# Mutations at the interface between a minibinder and a WYL domain-containing protein

A surface that mixes aliphatic and aromatic side chains with charged and polar groups poses a double problem: a binder must cover the oily patches while replacing the hydrogen bonds lost when water is displaced. Here that surface belonged to a Lactobacillus WYL domain-containing protein, and the binder was a 67-residue miniprotein. All structures were predicted, and every binding outcome was computed from them rather than measured.

Target sequence: MQLRYYLHKFQKVEISINQDSLINRKELVTSFKQYETEYYQISYRCILTKEGEQKIQYNSYPRMNIIHDKGKIYLDGKYNRGELHYLVNYLISLGSNVKIIYPDELKESYLNQLKEIVQQYD

Starting binder: MTLEEAVKMVPRIFRRLGVNTDNIVEKKGRGNYILFIGDYRIDVFYDPEDERVYRIDINYVPARYHQ

A model of the two together, with the target as the first chain:
């Protein structure tokens, strides 16, 4: 199955000539692009198994790249701190097929969520 | 981008651009989260399975054009 390209699209904001409109489409699009750039600044890296690589190719998360280097399979990406829990949940869905290398905040959040899951069986 | 982040982001951008954001009306549907900010309607389209946003539509819809 071919992956569909995932794209954020902003529809045209039709600004009337009258005095009621305060913004135009170009200004709006620029503001959204600037927000995305300023927020997706935190780099991360994981090691994947071959099964992990296959799972990501069928159900990927945006801004992920798979890199093969010296017999290891790396997952590199970027995230915003506000998306930390979403990324953690995604990585948990990979099971034992992922090992987080950095950053420590991602690793710690991942491990804490696993601890909470285990605690349901106390 | 998650739905939670997008819903926070949109009002911040509109406020920075000078639009009054004091009286936002929001409606969450399955796969579509709608915000009304001033004369703008914003549709945030998301995947209900993981609440990941894939499209944001912004329309300028002042009341005089709804006749």
């Amino acid at each position: 199955m071919q992956l569909r390209y995932y794209l954020h699209k902003f529809q045209k904001v039709e600004i009337s000539i009258n005095q009621d409109s305060l913004i135009n489409r170009k200004e709006l699009v620029t503001s959204f692009k600037q927000y995305e750039t300023e927020y997706y600044q935190i780099s991360y890296r994981c090691i994947l198994t071959k099964e992990g690589e296959q799972k990501i190719q069928y159900n990927s998360y945006p801004r992920m790249n798979i890199i093969h280097d010296k017999g290891k399979i790396y997952l590199d990406g970027k995230y915003n701190r506000g998306e930390l829990h979403y990324l953690v949940n995604y990585l948990i869905s990979l099971g034992s097929n992922v090992k987080i290398i950095y950053p420590d905040e991602l690793k710690e959040s991942y491990l804490n969520q696993l601890k909470e899951i285990v605690q349901q069986y106390d | 981008m998650t739905l939670e982040e997008a819903v926070k982001m949109v009002p911040r951008i509109f406020r920075r651009l000078g639009v009054n954001t004091d009286n936002i009306v929001e409606k969450k549907g399955r796969g579509n989260y709608i915000l009304f900010i001033g004369d703008y309607r914003i549709d945030v389209f998301y995947d209900p399975e993981d609440e990941r946003v894939y499209r944001i539509d912004i329309n300028y819809v002042p009341a005089r054009y709804h006749q």

Each step mutated the best design so far, called the parent. Residues belong to the binder unless marked as the target's.

## Helix 1 and the C-terminal segment

Step 1 introduced Val10Leu + Tyr60Ser + Arg64Leu in helix 1, strand 4 and the tail. The starting design had no reliable placement on the target, so the old residues had no assignable contacts. Predicted binding dropped. The variant could not be placed either, leaving the decline unexplained.

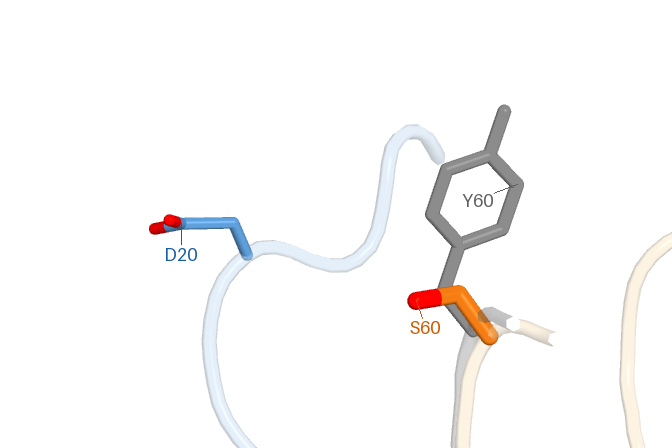
Tyr60Ser near target Asp20, with the old binder overlaid on the new pose, the old side chain gray, the new one orange and target residues blue. Each close-up shows one of several predicted models, with close polar atoms joined by dashes; the text goes by what most predictions agree on, which may be fewer bonds.

Step 2 made Ile13Thr + Asp50Phe + Tyr65Trp in helix 1 and two loop positions of the same unplaced parent. Modelled binding was impaired, again with no dependable contacts to interpret.

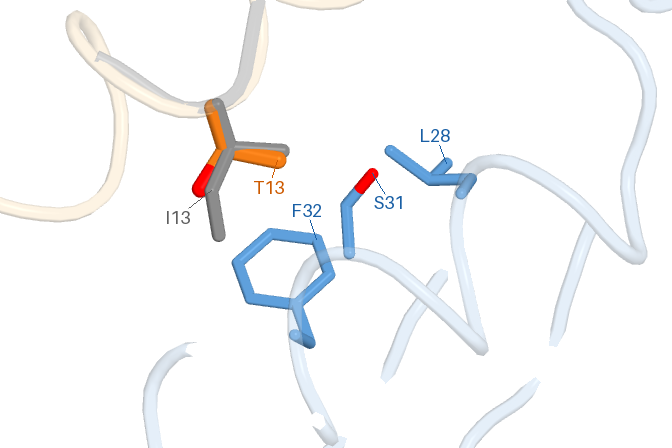
Ile13Thr near target Leu28, Ser31 and Phe32, with the old binder overlaid on the new pose.

Step 3 made Leu17His in helix 1, where the leucine had no known partner. The variant was a stronger predicted binder and became the parent. His17 lay against target Ile23, Glu27 and Leu28 and hydrogen-bonded to target Ser31. An imidazole offers both a packing face and a directional polar contact, which probably helped define the orientation.

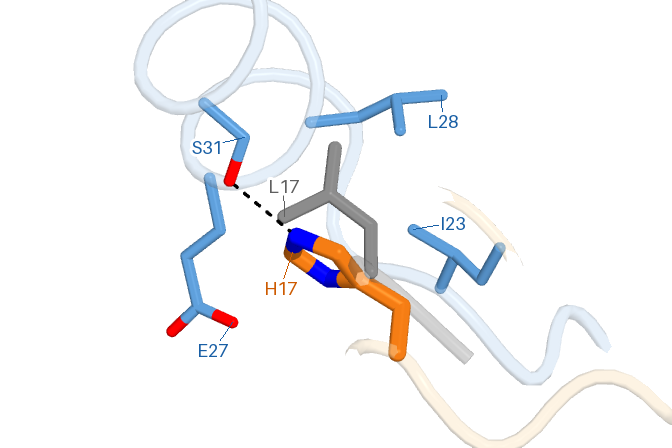
Leu17His with target Ile23, Glu27, Leu28 and Ser31.

## Strand 4 and the loop before it

Step 4 assessed Arg52Met, at a loop arginine that formed a salt bridge with target Glu83 and rested on target Tyr86. The binder was predicted to underperform the parent badly and lost its defined placement. This parent apparently relied on the ion pair, which methionine cannot form.

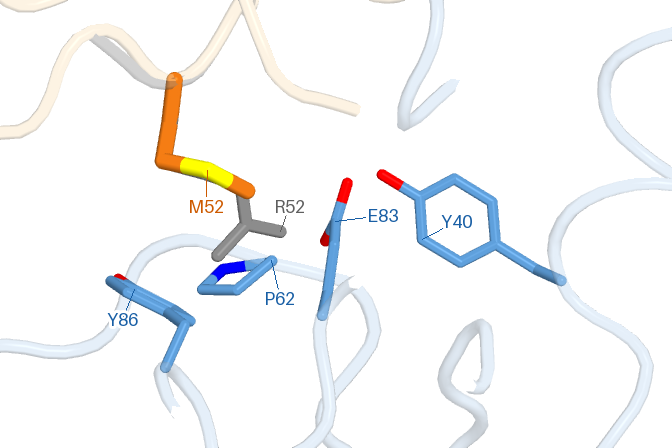
Arg52Met overlaid on the parent's pose, with target Glu83 and Tyr86.

Step 5 replaced the same bridging arginine through Arg52Glu. With it in place, the binder fell far below the parent in predicted binding. No reliable complex emerged, plausibly because the bridge was gone and a carboxylate would face target Glu83.

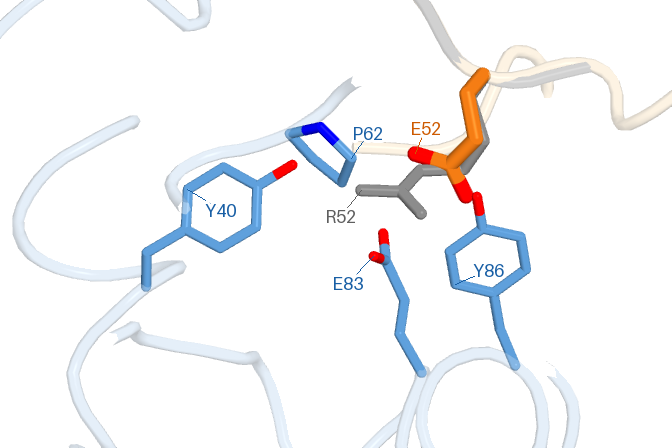
Arg52Glu overlaid on the parent's pose, with target Glu83 and Tyr86.

Step 6 combined Arg12Phe + Arg52Met + Tyr60Leu. Arg52 held the salt bridge, while Arg12 grazed target Tyr35 and Tyr60 grazed target Asn18. Predicted binding dropped steeply, and the placement became uncertain. Arg52Met had done as much alone, so the other mutations could not be judged.

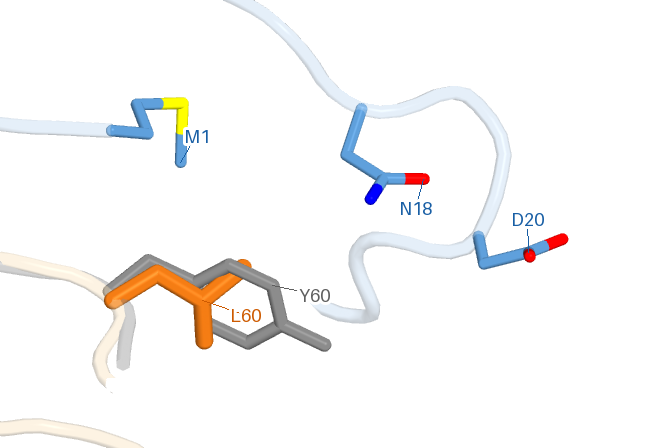
Tyr60Leu overlaid on the parent's pose, with target Met1, Asn18 and Asp20.

Step 7 combined Arg15Lys + Val44Ile + Tyr60Leu. Arg15 in helix 1 and Val44 in strand 3 lacked persistent target contacts, and Tyr60 only brushed target Asn18. Computed binding improved, and all three mutations were carried forward. Leu60 made a main-chain hydrogen bond with target Met1 and nestled against target Met1, Gln19 and Leu22. Leucine may have fitted better than tyrosine, but its effect was not isolated from those of Lys15 and Ile44, which stayed out of steady contact.

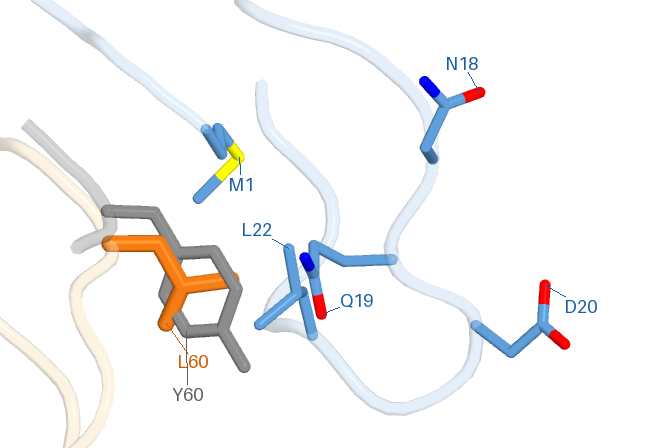
Tyr60Leu with target Met1, Asn18, Gln19 and Leu22.

## The helix face and the strand edge

Step 8 made Glu5Arg + Arg12Phe + Arg16Lys along helix 1. Glu5 had hydrogen-bonded to target Tyr35 and lain against it and target Tyr39, while Arg12 and Arg16 skimmed target Tyr35 and Ser31, respectively. The variant was a far weaker predicted binder. It had no trustworthy placement, and no single mutation could be blamed from this step alone.

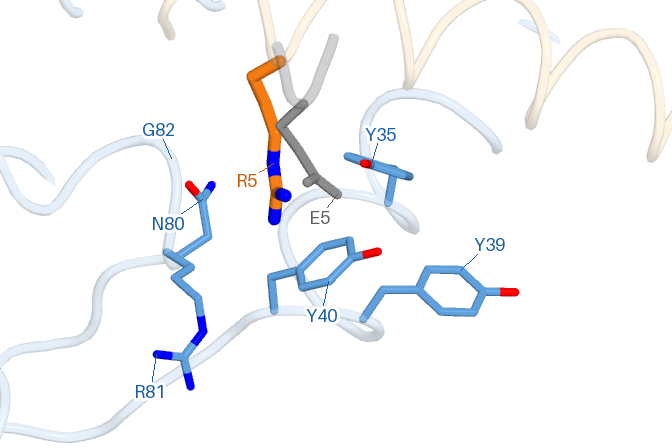
Glu5Arg with target Tyr35, Tyr39 and Tyr40.

Step 9 assessed Glu5Phe + Asp57Phe + Ile58Phe. Glu5 engaged the two target tyrosines. In strand 4, Asp57 formed a salt bridge with target Arg4, and Ile58 paired with the backbone of target Leu3 while contacting that residue and target Phe32. The binder greatly underperformed the parent in the prediction. It shifted, leaving Phe5 on target Tyr39, Phe58 on target Leu28 and Phe57 without a steady partner. Despite some new contacts elsewhere, Val10 lost target Phe32 and His17 lost target Leu28. The added rings probably disturbed the fit while sacrificing polar interactions.

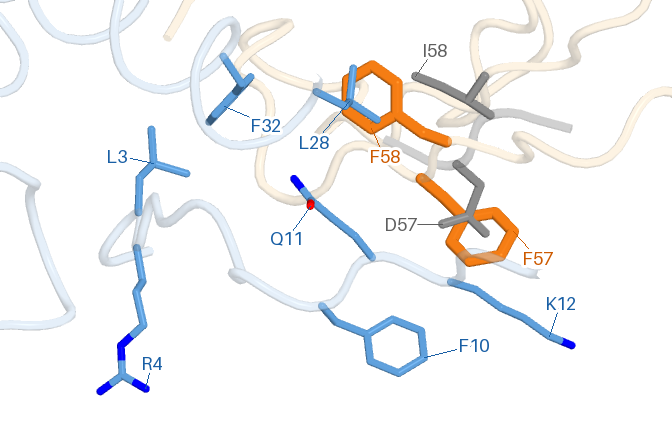
Asp57Phe + Ile58Phe with target Leu3, Arg4, Leu28 and Phe32.

Step 10 made Arg52Thr + Arg55Phe + Ile58Tyr. Arg52 bridged to target Glu83 and touched target Tyr61 and Tyr86, Arg55 lay on target Tyr6 near the like-charged target Arg4, and Ile58 met target Leu3 and Phe32. With these mutations, the binder was predicted to trail the parent by far and could not be placed reliably. An aromatic residue may have been too bulky at position 58, though neither this step nor step 9 isolated it.

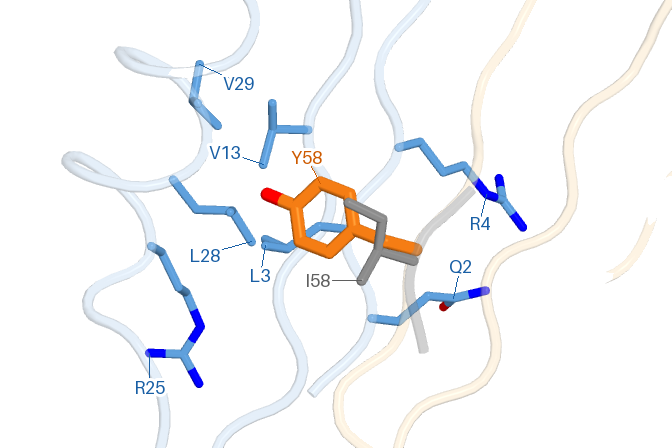
Ile58Tyr overlaid on the parent's pose, with target Leu3, Val13 and Leu28.

## The loops and their neighbors

Step 11 applied Arg52Met to the current parent, removing the arginine that engaged target Tyr61, Glu83 and Tyr86. Predicted binding stayed about level, and the parent was retained. Met52 contacted target His8, Glu83 and Tyr86, and Tyr54 reached target Lys9. The contrast with step 4 suggested that the step 7 mutations had made the salt bridge dispensable.

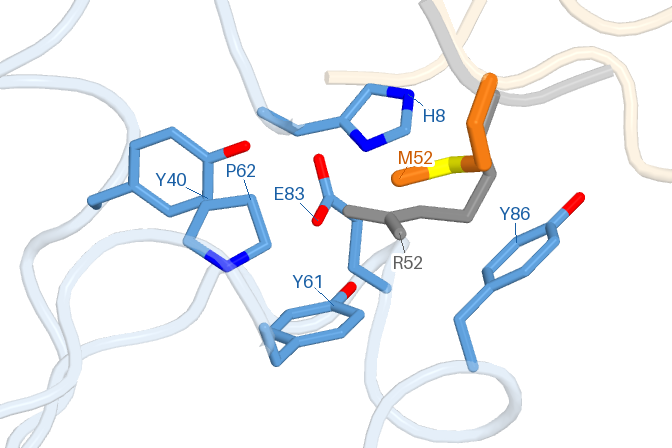
Arg52Met with target His8, Tyr61, Glu83 and Tyr86.

Step 12 made Ala63Glu at a tail position without lasting target contact. Modelled binding was preserved, and the mutation was not kept. Although Arg55 gained contact with target Arg4, Glu63 found no partner, which probably explained the tolerance.

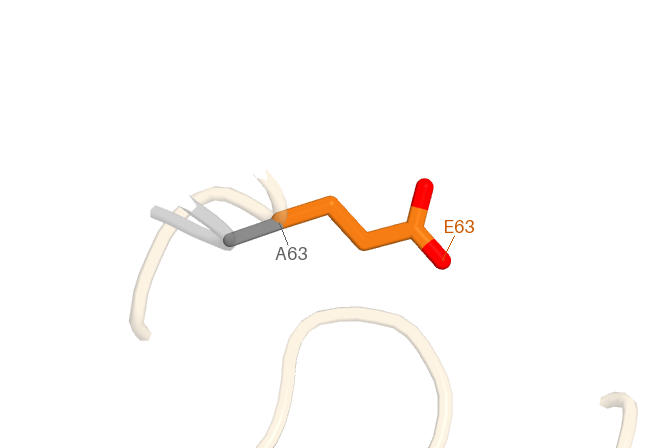
Ala63Glu, with no target residue close enough to draw.

Step 13 made Arg12Val + His17Asp + Val53Thr. Arg12 brushed target Tyr35, His17 held target Ser31 and nearby residues, and Val53 touched target Leu7 and made a backbone hydrogen bond to target His8. The variant was a much weaker predicted binder, with no settled orientation. Aspartate near target Glu27 could have been repulsive, but the other mutations may also have contributed.

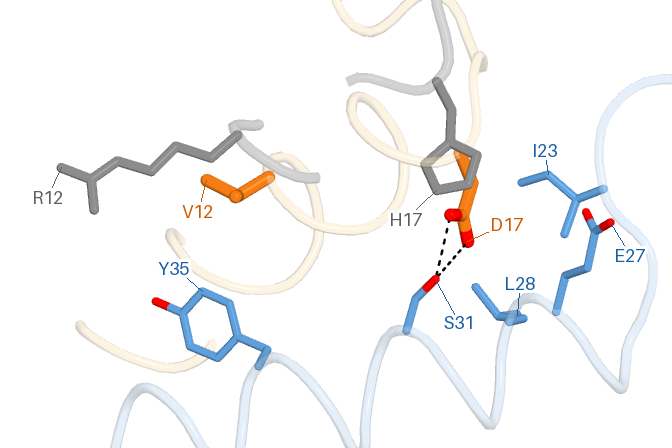
Arg12Val + His17Asp with target Ile23, Glu27, Leu28, Ser31 and Tyr35.

## The target's tyrosines and the paired strands

Step 14 assessed Arg12Phe alone, at the arginine that grazed target Tyr35. The binder was predicted to underperform the parent severely and had no dependable placement. So slight a contact did not explain so large a loss.

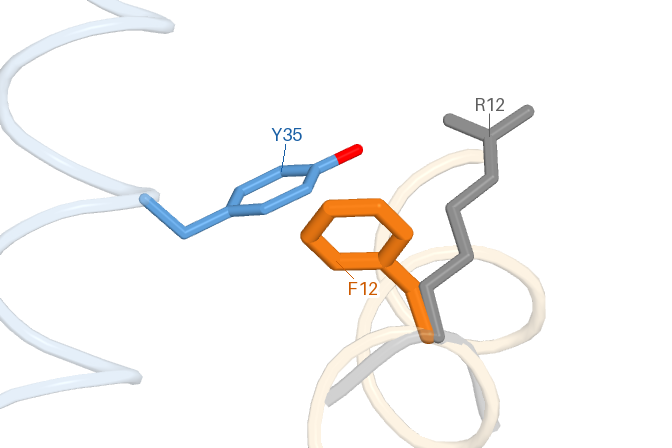
Arg12Phe overlaid on the parent's pose, with target Tyr35.

Step 15 made Arg52Ser + Asp57Glu + Leu60Pro. The old residues supplied salt bridges to target Glu83 and Arg4 and a backbone bond to target Met1, respectively. With these mutations, computed binding fell far short of the parent's, and the complex was unresolved. Proline lacks an amide hydrogen and may have disrupted strand pairing, although its effect was not separated from the others.

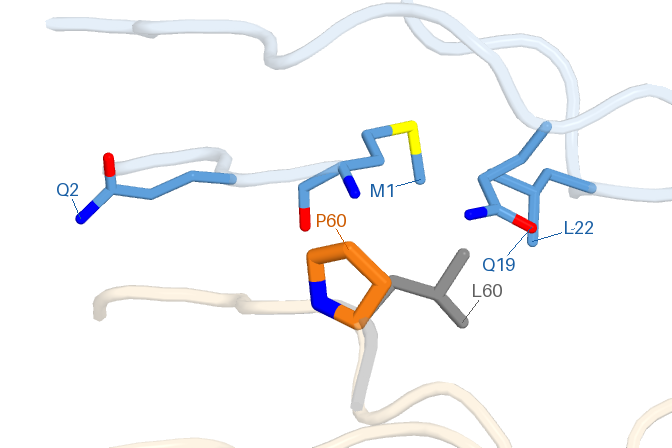
Leu60Pro overlaid on the parent's pose, with target Met1, Gln19 and Leu22.

Step 16 made Phe14Leu + Arg52Gln + Tyr54Gly. Phe14 in helix 1 covered target Ile23 and Phe32, Arg52 bridged to target Glu83, and Tyr54 paired with the backbone of target Leu7 and touched target His8. Predicted binding dropped sharply, leaving no reliable arrangement. Reduced hydrophobic surface and a more flexible strand were both plausible causes.

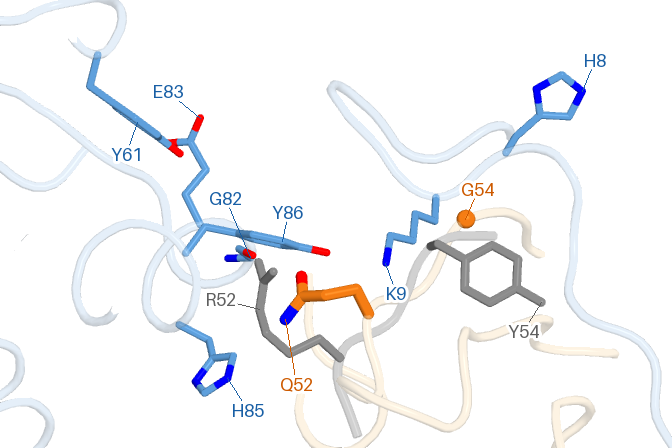
Arg52Gln + Tyr54Gly with target His8, Lys9, Glu83 and Tyr86.

Step 17 made Glu5Arg + Arg12Phe + Arg52Met. Glu5 engaged target Tyr35 and Tyr39, Arg12 skimmed target Tyr35, and Arg52 met target Tyr61, Glu83 and Tyr86. Predicted binding improved, and all three mutations were kept. Arg5 retained the tyrosine contacts and hydrogen bond, Phe12 settled on target Tyr35, and Met52 lay on target Tyr86. The binder also shifted: Met1 and Val53 left target Leu7, and Asp50 lost its backbone bond to target Tyr86. Since Arg12Phe alone had been harmful and Arg52Met neutral in this parent, the gain probably arose from the combination and its altered fit.

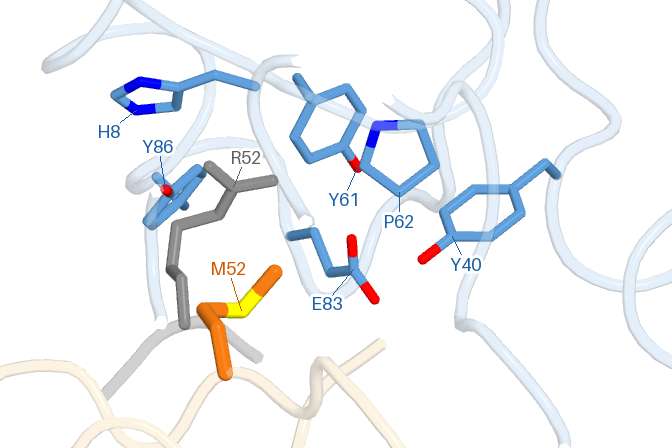
Arg52Met with target Tyr61, Glu83 and Tyr86.

## The whole interface

The step 17 design was the best overall, with a confidently modelled interface and far better predicted binding than the start. It carried Glu5Arg + Arg12Phe + Arg15Lys + Leu17His + Val44Ile + Arg52Met + Tyr60Leu.

Final binder: MTLERAVKMVPFIFKRHGVNTDNIVEKKGRGNYILFIGDYRIDIFYDPEDEMVYRIDINLVPARYHQ

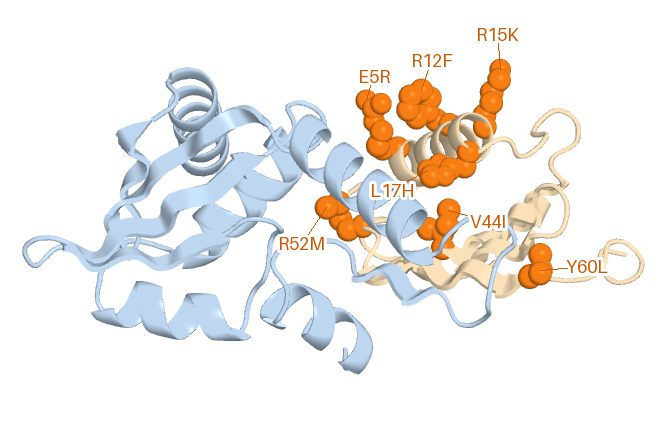
The final complex, with the target pale blue, the binder pale orange and side chains that differ from the start as orange spheres.

The predictions favored a hydrophobic helix face, with Met9, Val10, Ile13 and Phe14 gathered around target Phe32. Histidine at position 17, which both packed and hydrogen-bonded to target Ser31, gave the only gain traced to a single mutation. Val19 and Tyr40 helped cover target Ile23. Position 5 accommodated a long polar side chain able to bond to target Tyr35, whereas Phe12 was favored only alongside Arg5 and Met52. Position 52 suited a long side chain against target Tyr86: arginine at first, or methionine once other mutations were present.

Strand 4 supplied backbone pairing, although its modelled partner varied. After step 7 it followed target Met1 to Leu7, while in the final complex Ile56 and Ile58 paired with target Glu14, Ser16 and Asn18 and set their branched side chains on target Val13 and Phe32. The predictions disfavored glutamate at position 52 and, on the weaker evidence of combined mutations, shorter polar residues there, aspartate at 17, aromatic rings at 58, and glycine or proline in strand 4.